Editing a minibinder against a bacterial TIR domain protein

The target was a bacterial Toll/interleukin-1 receptor (TIR) domain-containing protein.

Target sequence: MKVFISHAHQDETLARKVAAVLEADGLDVWDGSEIVPGENWAEKISQALKESEAMVVLLTPDALSNNWVRREIEYALSNKAYSKRLIPVLVGLPEDIPAENIPWILRHMKMINLPQHGMIEEEIQQIAEALKEVA

Starting binder sequence: GPERERKEREVLNFVRKLAKAYGESPDEGERLGRRILERLGLTPEQFFDAIVEIMDKYDLSFNEIMEEVIKRFQ

The two are predicted to dock like this:
Amino acid sequence: MKVFISHAHQDETLARKVAAVLEADGLDVWDGSEIVPGENWAEKISQALKESEAMVVLLTPDALSNNWVRREIEYALSNKAYSKRLIPVLVGLPEDIPAENIPWILRHMKMINLPQHGMIEEEIQQIAEALKEVA
Amino acid sequence: GPERERKEREVLNFVRKLAKAYGESPDEGERLGRRILERLGLTPEQFFDAIVEIMDKYDLSFNEIMEEVIKRFQ
Repeated sequence: MKVFISHAHQDETLARKVAAVLEADGLDVWDGSEIVPGENWAEKISQALKESEAMVVLLTPDALSNNWVRREIEYALSNKAYSKRLIPVLVGLPEDIPAENIPWILRHMKMINLPQHGMIEEEIQQIAEALKEVA
Repeated sequence: GPERERKEREVLNFVRKLAKAYGESPDEGERLGRRILERLGLTPEQFFDAIVEIMDKYDLSFNEIMEEVIKRFQ
């Protein structure tokens, strides 16, 4: 299963930690870390989206205000290749991310709450378990 | 109420994006989706869940997906 991790640039360290745990579990993960300055990053993202069949979305305040993250979510929701394999991950405390700022469709889906940055590996493994359930 | 209206707008936006992804007119897709919601009296939740389940289970065109939703709730 190839997994796309959608995240704001500001959250790249967290995205890399999530990717490492999923990769250790045998998943093929794209998190944007392969894009070097000067490359056509839009083409790289588009290709990764087309090649992936599941998405993990790291919902931070920065991600929720990011137009690119929003477009990636919409792509996954409307693409049969992803089916129901979109896992929204709420990162941070509930008071920092009001429910009204989260699109209803994402809240309606099975969300994972990870209330702390610097999450331990056991908490991140919940994402791998969610991916196995929808597979 | 206002919450139902927001949910309805979100699911119809999803239907617009789905229509476009399947090579159909977003505007026509939205009009069809609105008609289905109104005629069948579906909640936004029922409509979204049905679309996703049908997409997951079958290899259908956009219009065939909408037809399957109608059949399910007739």

All structures and effects on binding described here were computed, not measured.

The first variant was Asp49Ala, in the binder's third helix, where the aspartate lay against target His108 and hydrogen-bonded to it. Predicted binding was reduced, and the starting design remained the current lead. No reliable pose emerged, plausibly because alanine's methyl group could not replace that hydrogen bond.

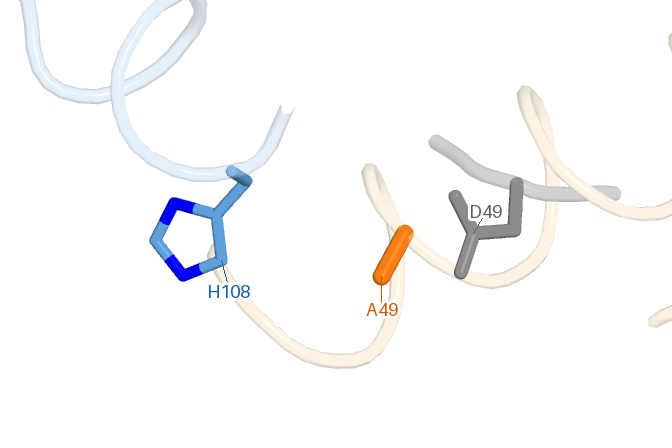
Asp49Ala beside target His108, with the old side chain gray, the new one orange and target residues blue. Only one of the repeated predictions is pictured each time, with dashes for its possible hydrogen bonds; only those that persist from model to model count as bonds in the text.

Met55Arg, further along that helix, replaced a methionine whose backbone hydrogen-bonded to target Lys80. It came out ahead in the prediction and became the current lead. Arginine kept that bond, rested against Lys80 and added hydrogen bonds to the backbone of target Leu77 and Ser83. Its long side chain ends in several hydrogen-bond donors, which probably suited the backbone carbonyls where this target helix runs into a loop.

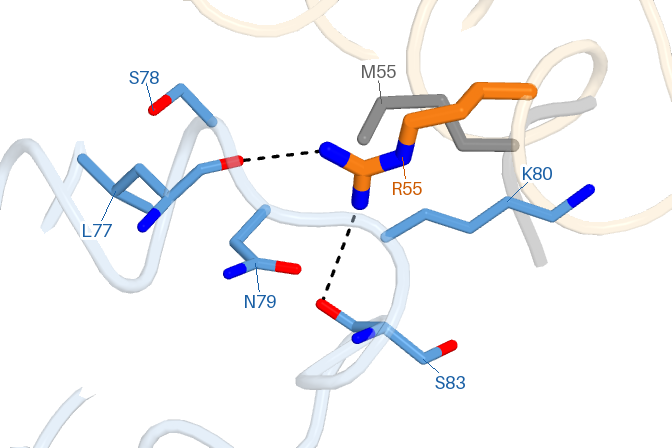
Met55Arg with target Leu77, Ser78, Asn79, Lys80 and Ser83.

In the binder's first helix, Phe14Asn changed a ring that sat against target Leu77. Predicted binding was sharply reduced, and the complex had no dependable pose. A small polar amide was likely a poor cover for the hydrophobic leucine.

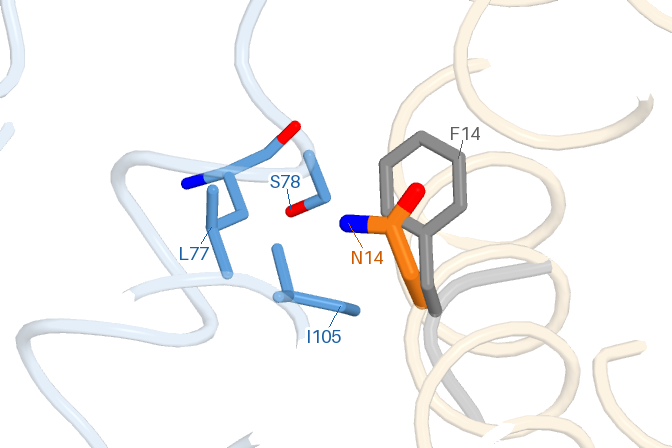
Phe14Asn with target Leu77, Ser78 and Ile105.

Phe14Arg exchanged the same ring for a long, charged side chain. This fell far behind in the prediction, again without a trustworthy pose. Together, the two variants suggested that the site needed a nonpolar surface, which length alone could not supply.

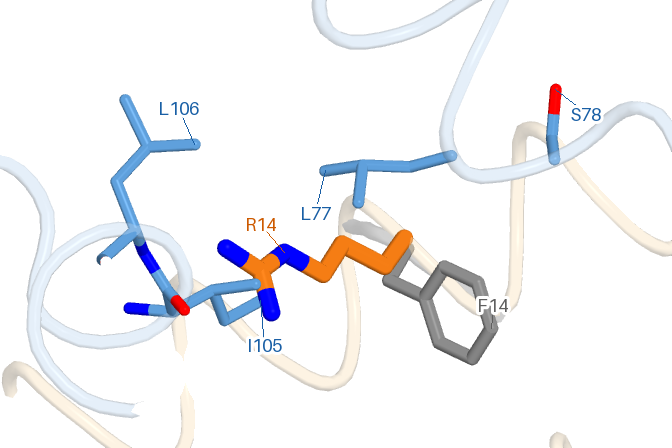
Phe14Arg, overlaid on the earlier pose, with target Leu77, Ser78, Ile105 and Leu106.

Asp56Gln altered a third-helix residue that touched target Ser83 and hydrogen-bonded to it. The edit was predicted to impair binding severely, and the binder could not be placed with confidence. Glutamine is longer and neutral, so it may have lost both the fit to Ser83 and the attraction to nearby target Lys84, a salt-bridge partner in the starting design.

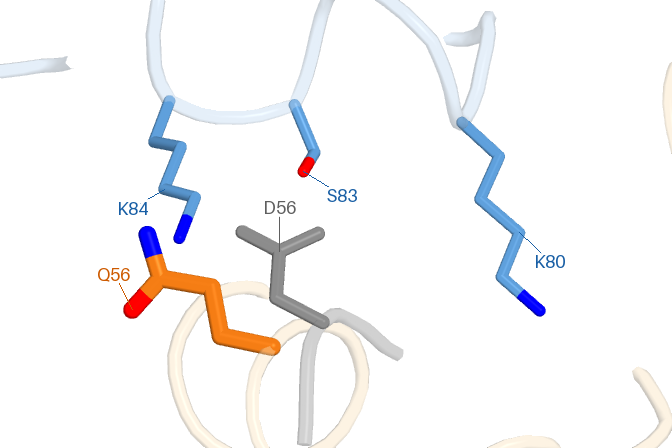
Asp56Gln with target Lys80, Ser83 and Lys84.

Next came Val11Leu, at a first-helix position that only grazed target Trp104 and Ile105. Predicted binding was improved, making this the current lead. Leucine touched those residues just as lightly, and binder Glu10 lost contact with target Pro103, so the contacts did not explain the gain. Leucine's greater bulk or stronger helix preference may have helped.

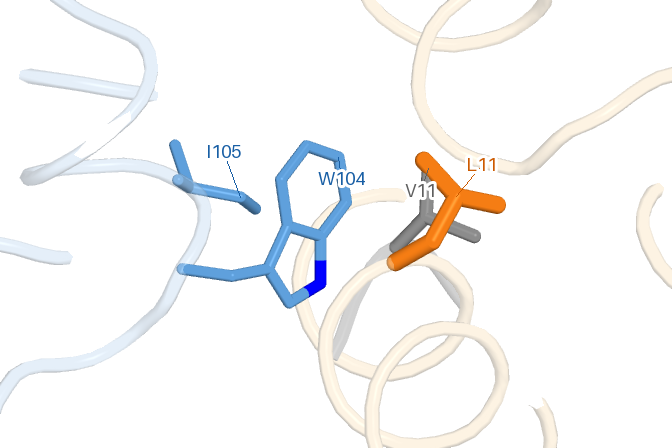
Val11Leu with target Trp104 and Ile105.

Lys17Arg/Leu18Met/Phe48Ile changed three contacts together. In the first helix, Lys17 formed a salt bridge with target Glu74 and Leu18 leaned on target Ser78, while Phe48 in the third lay against target Ile105 and His108. The variant came out far behind in the prediction. Arg17 kept the salt bridge, but Met18 and Ile48 only brushed the target, and binder Asn13 lost a hydrogen bond to Glu74. Looser packing was a likely cause, though no single edit could be blamed.

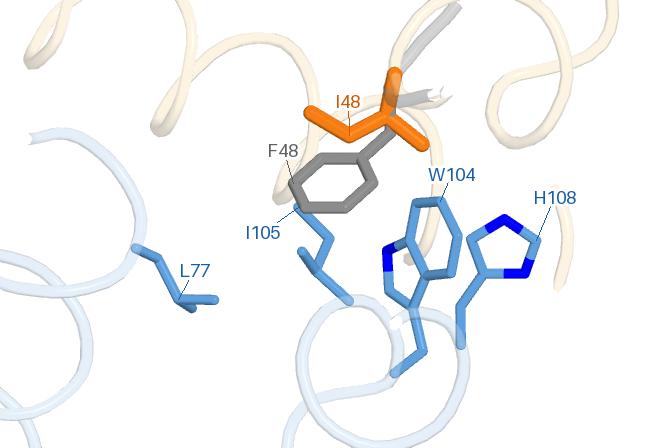
Phe48Ile with target Leu77, Trp104, Ile105 and His108.

Glu10Gln/Phe14Tyr/Lys17Arg lay entirely in the first helix. Glu10 rested on target Trp104 and hydrogen-bonded to both its backbone and side chain, Phe14 covered target Leu77, and Lys17 paired with target Glu74. Predicted binding was reduced. Tyr14 touched Leu77 and target Ile105, and Arg17 held the salt bridge, but Gln10 lost the bond to the tryptophan side chain. That loss, or a hydroxyl in a hydrophobic site, could have been the cost.

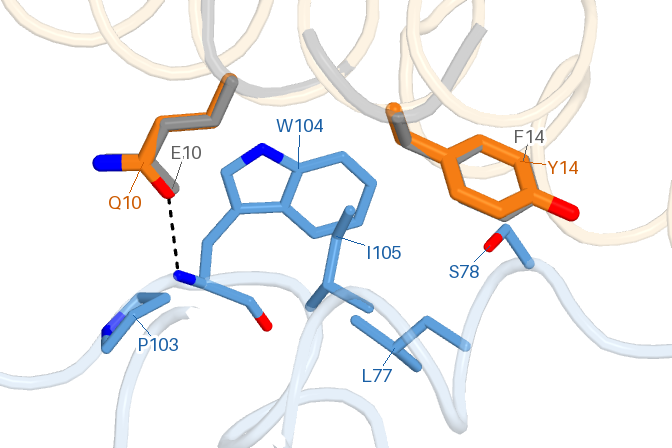
Glu10Gln and Phe14Tyr with target Leu77, Ser78, Pro103, Trp104 and Ile105.

In Leu11Gln/Ala21Glu/Glu45Leu, the first-helix residues had made only light contact, Leu11 with target Trp104 and Ile105 and Ala21 with target Ser78. Glu45, in the third helix, lay against target Trp104 and His108. The combination was predicted to impair binding greatly and gave no reliable pose. Making two nonpolar positions polar may have disturbed packing, but the edit at 45 could equally have contributed.

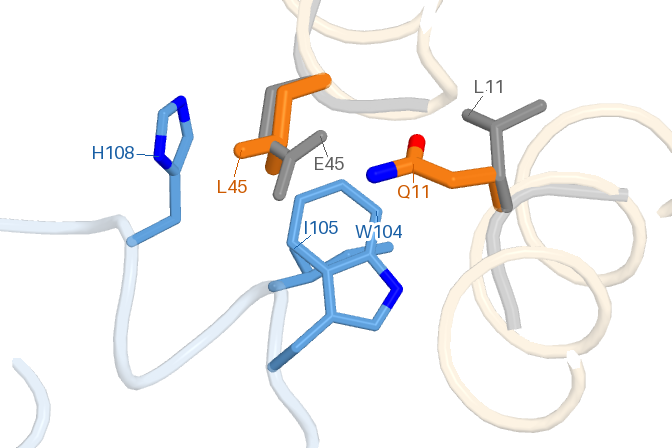
Glu45Leu and Leu11Gln, overlaid on the earlier pose, with target Trp104, Ile105 and His108.

Lys17Leu removed the charge from the lysine paired with target Glu74. Predicted binding was essentially unchanged, and the current lead stayed. Leucine still lay against Glu74, so the salt bridge appeared dispensable, as exposed ones often are when water competes for both charges.

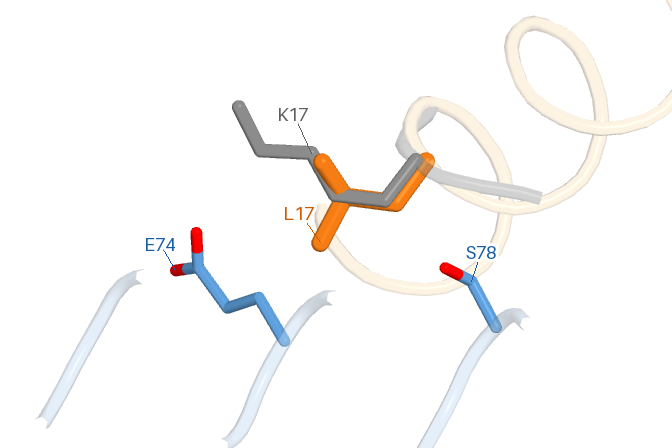
Lys17Leu with target Glu74 and Ser78.

Asp49Glu lengthened the acid bonded to target His108 by one carbon. Predicted binding was greatly reduced. Glutamate still touched and hydrogen-bonded to the histidine, leaving no obvious explanation in the contacts. Considered alongside the alanine variant, this hinted that both aspartate's carboxylate and its short reach mattered.

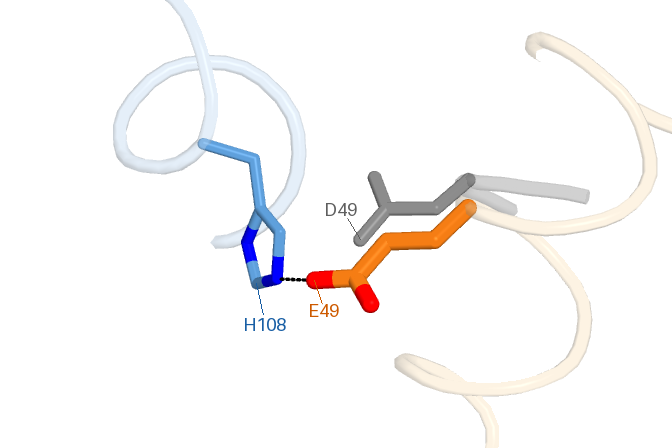
Asp49Glu with target His108.

Leu11Ala shrank the side chain at the edge of target Trp104 and Ile105. It came out behind in the prediction. Alanine grazed only Trp104, although binder Glu10 regained contact with target Pro103. Since alanine also favors helices, leucine's advantage over both it and valine more likely came from filling space.

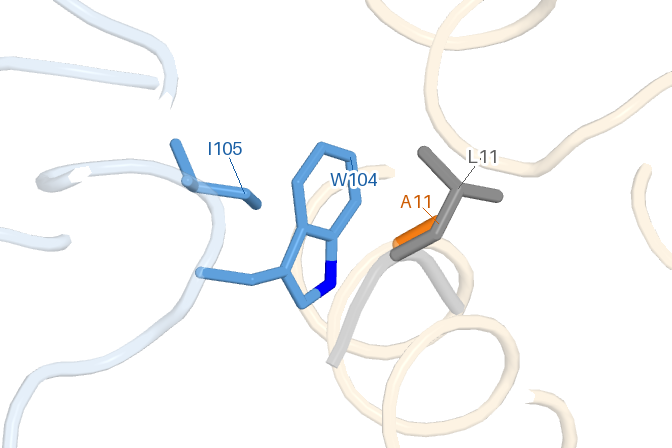
Leu11Ala with target Trp104 and Ile105.

Lys17Ile/Arg35Glu/Val52Met replaced the salt-bridge partner of target Glu74 and two residues with no steady target contact in the current lead, in the second and third helices. The trio was predicted to improve binding and became the current lead. Ile17 lay against Glu74, Glu35 made no lasting contact, and Met52 lightly touched target Leu77 and Ser83. Elsewhere in the binder, Phe14 reached target Ile105, Glu10 met target Pro103 and Arg55 bonded to the Ser83 backbone, while Asn13 lost its bond to Glu74. A snugger overall fit may have helped, but the credit could not be assigned to one edit.

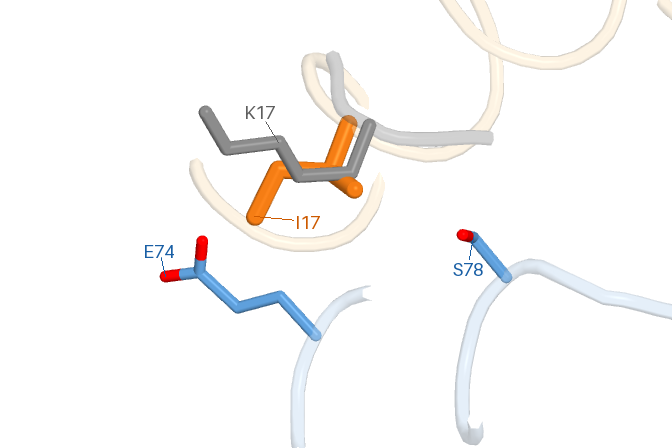
Lys17Ile with target Glu74 and Ser78.

Lys20Arg swapped a first-helix residue that had no stable contact with the target. Predicted binding was about the same, so the edit was not kept. Arginine preserved the charge and found no partner either, and binder Glu10 slipped off target Pro103 at no evident cost.

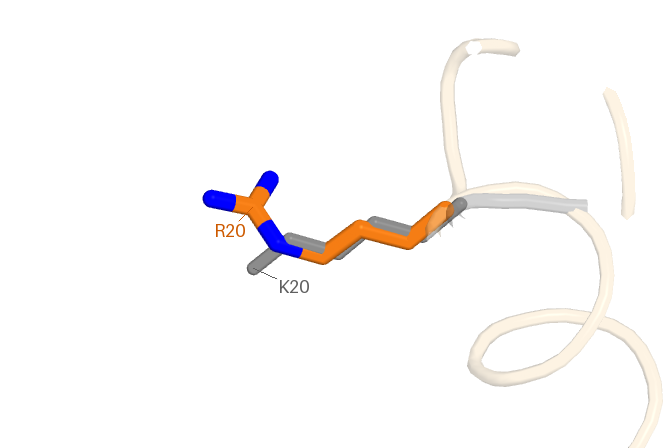
Lys20Arg, with no target residue close enough to draw.

Glu3Pro fell near the start of the first helix, where the glutamate made no lasting target contact. It came out level in the prediction and was not carried forward. Proline made none either, and was probably tolerated because a helix's first turn does not need the backbone NH that proline lacks.

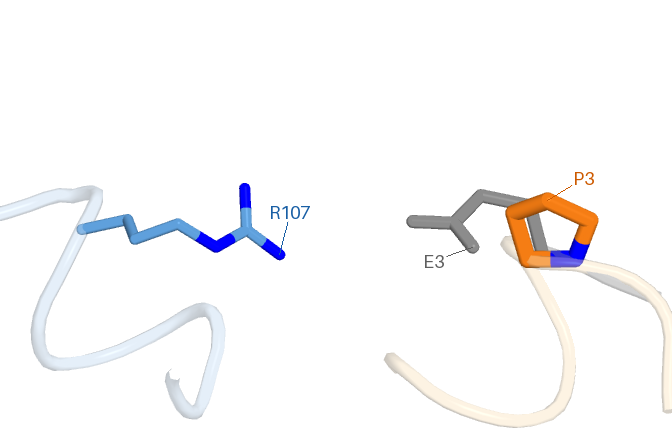
Glu3Pro with target Arg107.

Glu10Asp/Glu45Trp/Phe48Arg changed three residues around target Trp104. Glu10 bonded to its backbone and touched target Pro103, Glu45 also met target His108, and Phe48 spanned Trp104, Ile105 and His108. Predicted binding was drastically reduced, with no credible pose. A shorter acid, a bulky ring and a charge in a hydrophobic patch were each plausible causes.

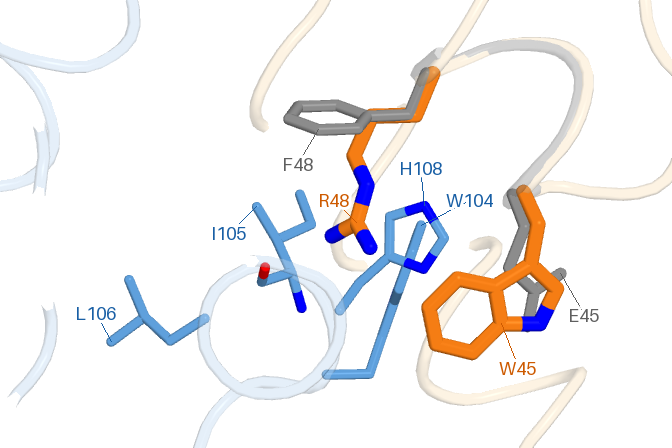
Phe48Arg and Glu45Trp, overlaid on the earlier pose, with target Trp104, Ile105, Leu106 and His108.

Ser25Asp/Phe47Met/Asn63Pro involved a loop, the third helix and the fourth, all at positions without steady target contact. Predicted binding was effectively unchanged, and the current lead was retained. The new residues also stayed off the target. Binder Asn13 regained its bond to target Glu74 while Phe14 lost touch with target Ile105, shifts that were apparently minor or offsetting.

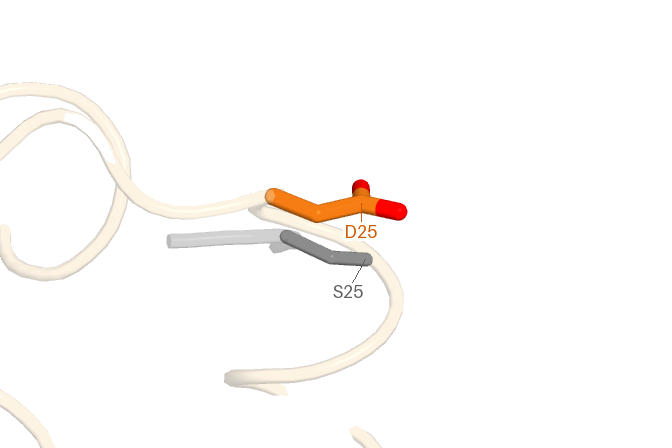
Ser25Asp, with no target residue close enough to draw.

Gly1Ser changed the binder's N-terminal residue, which had no consistent contact with the target. It came out even in the prediction and was not adopted. Serine likewise engaged nothing, as might be expected at a loose chain end.

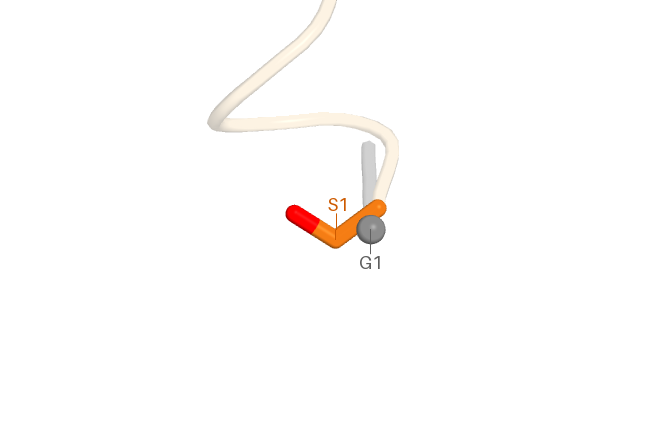
Gly1Ser, with no target residue close enough to draw.

Ile17Met/Leu18Phe/Tyr58Gln replaced the residues lying against target Glu74 and Ser78, plus a loop tyrosine whose backbone bonded to target Lys80. This was predicted to impair binding substantially. Met17 and Gln58 kept their contacts, but Phe18 only skimmed Ser78, and binder Arg55 lost its backbone bond to Lys80. Gains elsewhere, including a salt bridge from binder Asp59 to Lys80, did not compensate. The larger ring at 18 may have shifted the fit, though it was never tested alone.

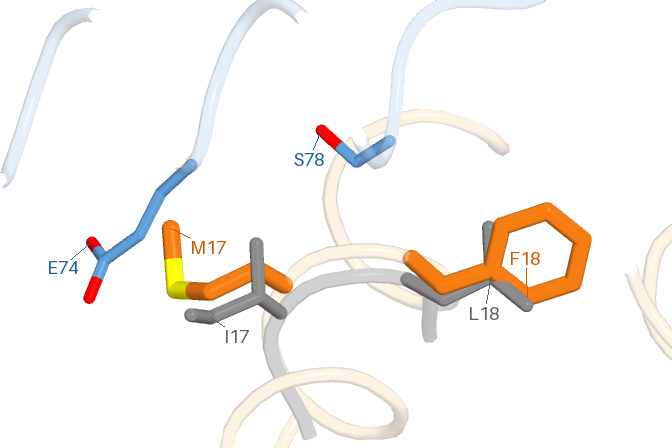
Ile17Met and Leu18Phe with target Glu74 and Ser78.

The best design overall carried Val11Leu/Lys17Ile/Arg35Glu/Val52Met/Met55Arg. It came out far ahead of the start in the prediction, with a confidently modelled interface.

Final binder sequence: GPERERKERELLNFVRILAKAYGESPDEGERLGREILERLGLTPEQFFDAIMEIRDKYDLSFNEIMEEVIKRFQ

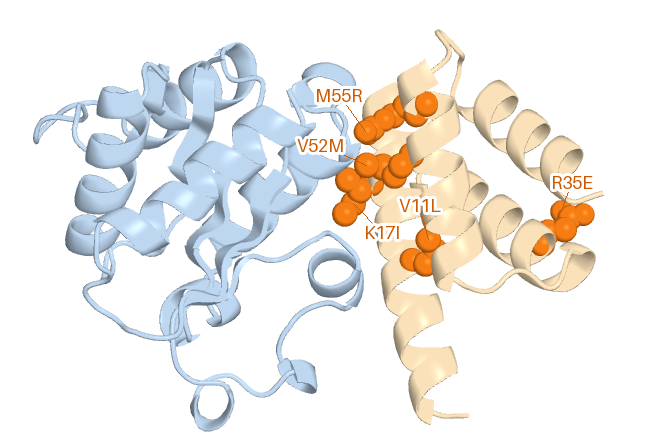
The final complex, with the target pale blue, the binder pale orange and side chains that differ from the start as orange spheres.

For this target, the predictions favored hydrophobic packing on Leu77, Trp104 and Ile105, supplied by binder Phe14 and Phe48 with Leu11 at the edge. Around that patch they favored specific polar partners: a short aspartate at binder position 49 for target His108, another at 56 for target Ser83, and arginine at 55 for the backbone of target Leu77 and Ser83. Binder Glu10, Glu45 and Phe48 around target Trp104, and Leu18 against target Ser78, looked worth keeping, although they were only changed in combinations. Position 17 accepted an aliphatic side chain in place of a salt bridge to target Glu74, and several positions off the interface tolerated change. The predictions argued against small polar or charged residues at 14, shrinking 11, and replacing either aspartate, even with a close chemical relative.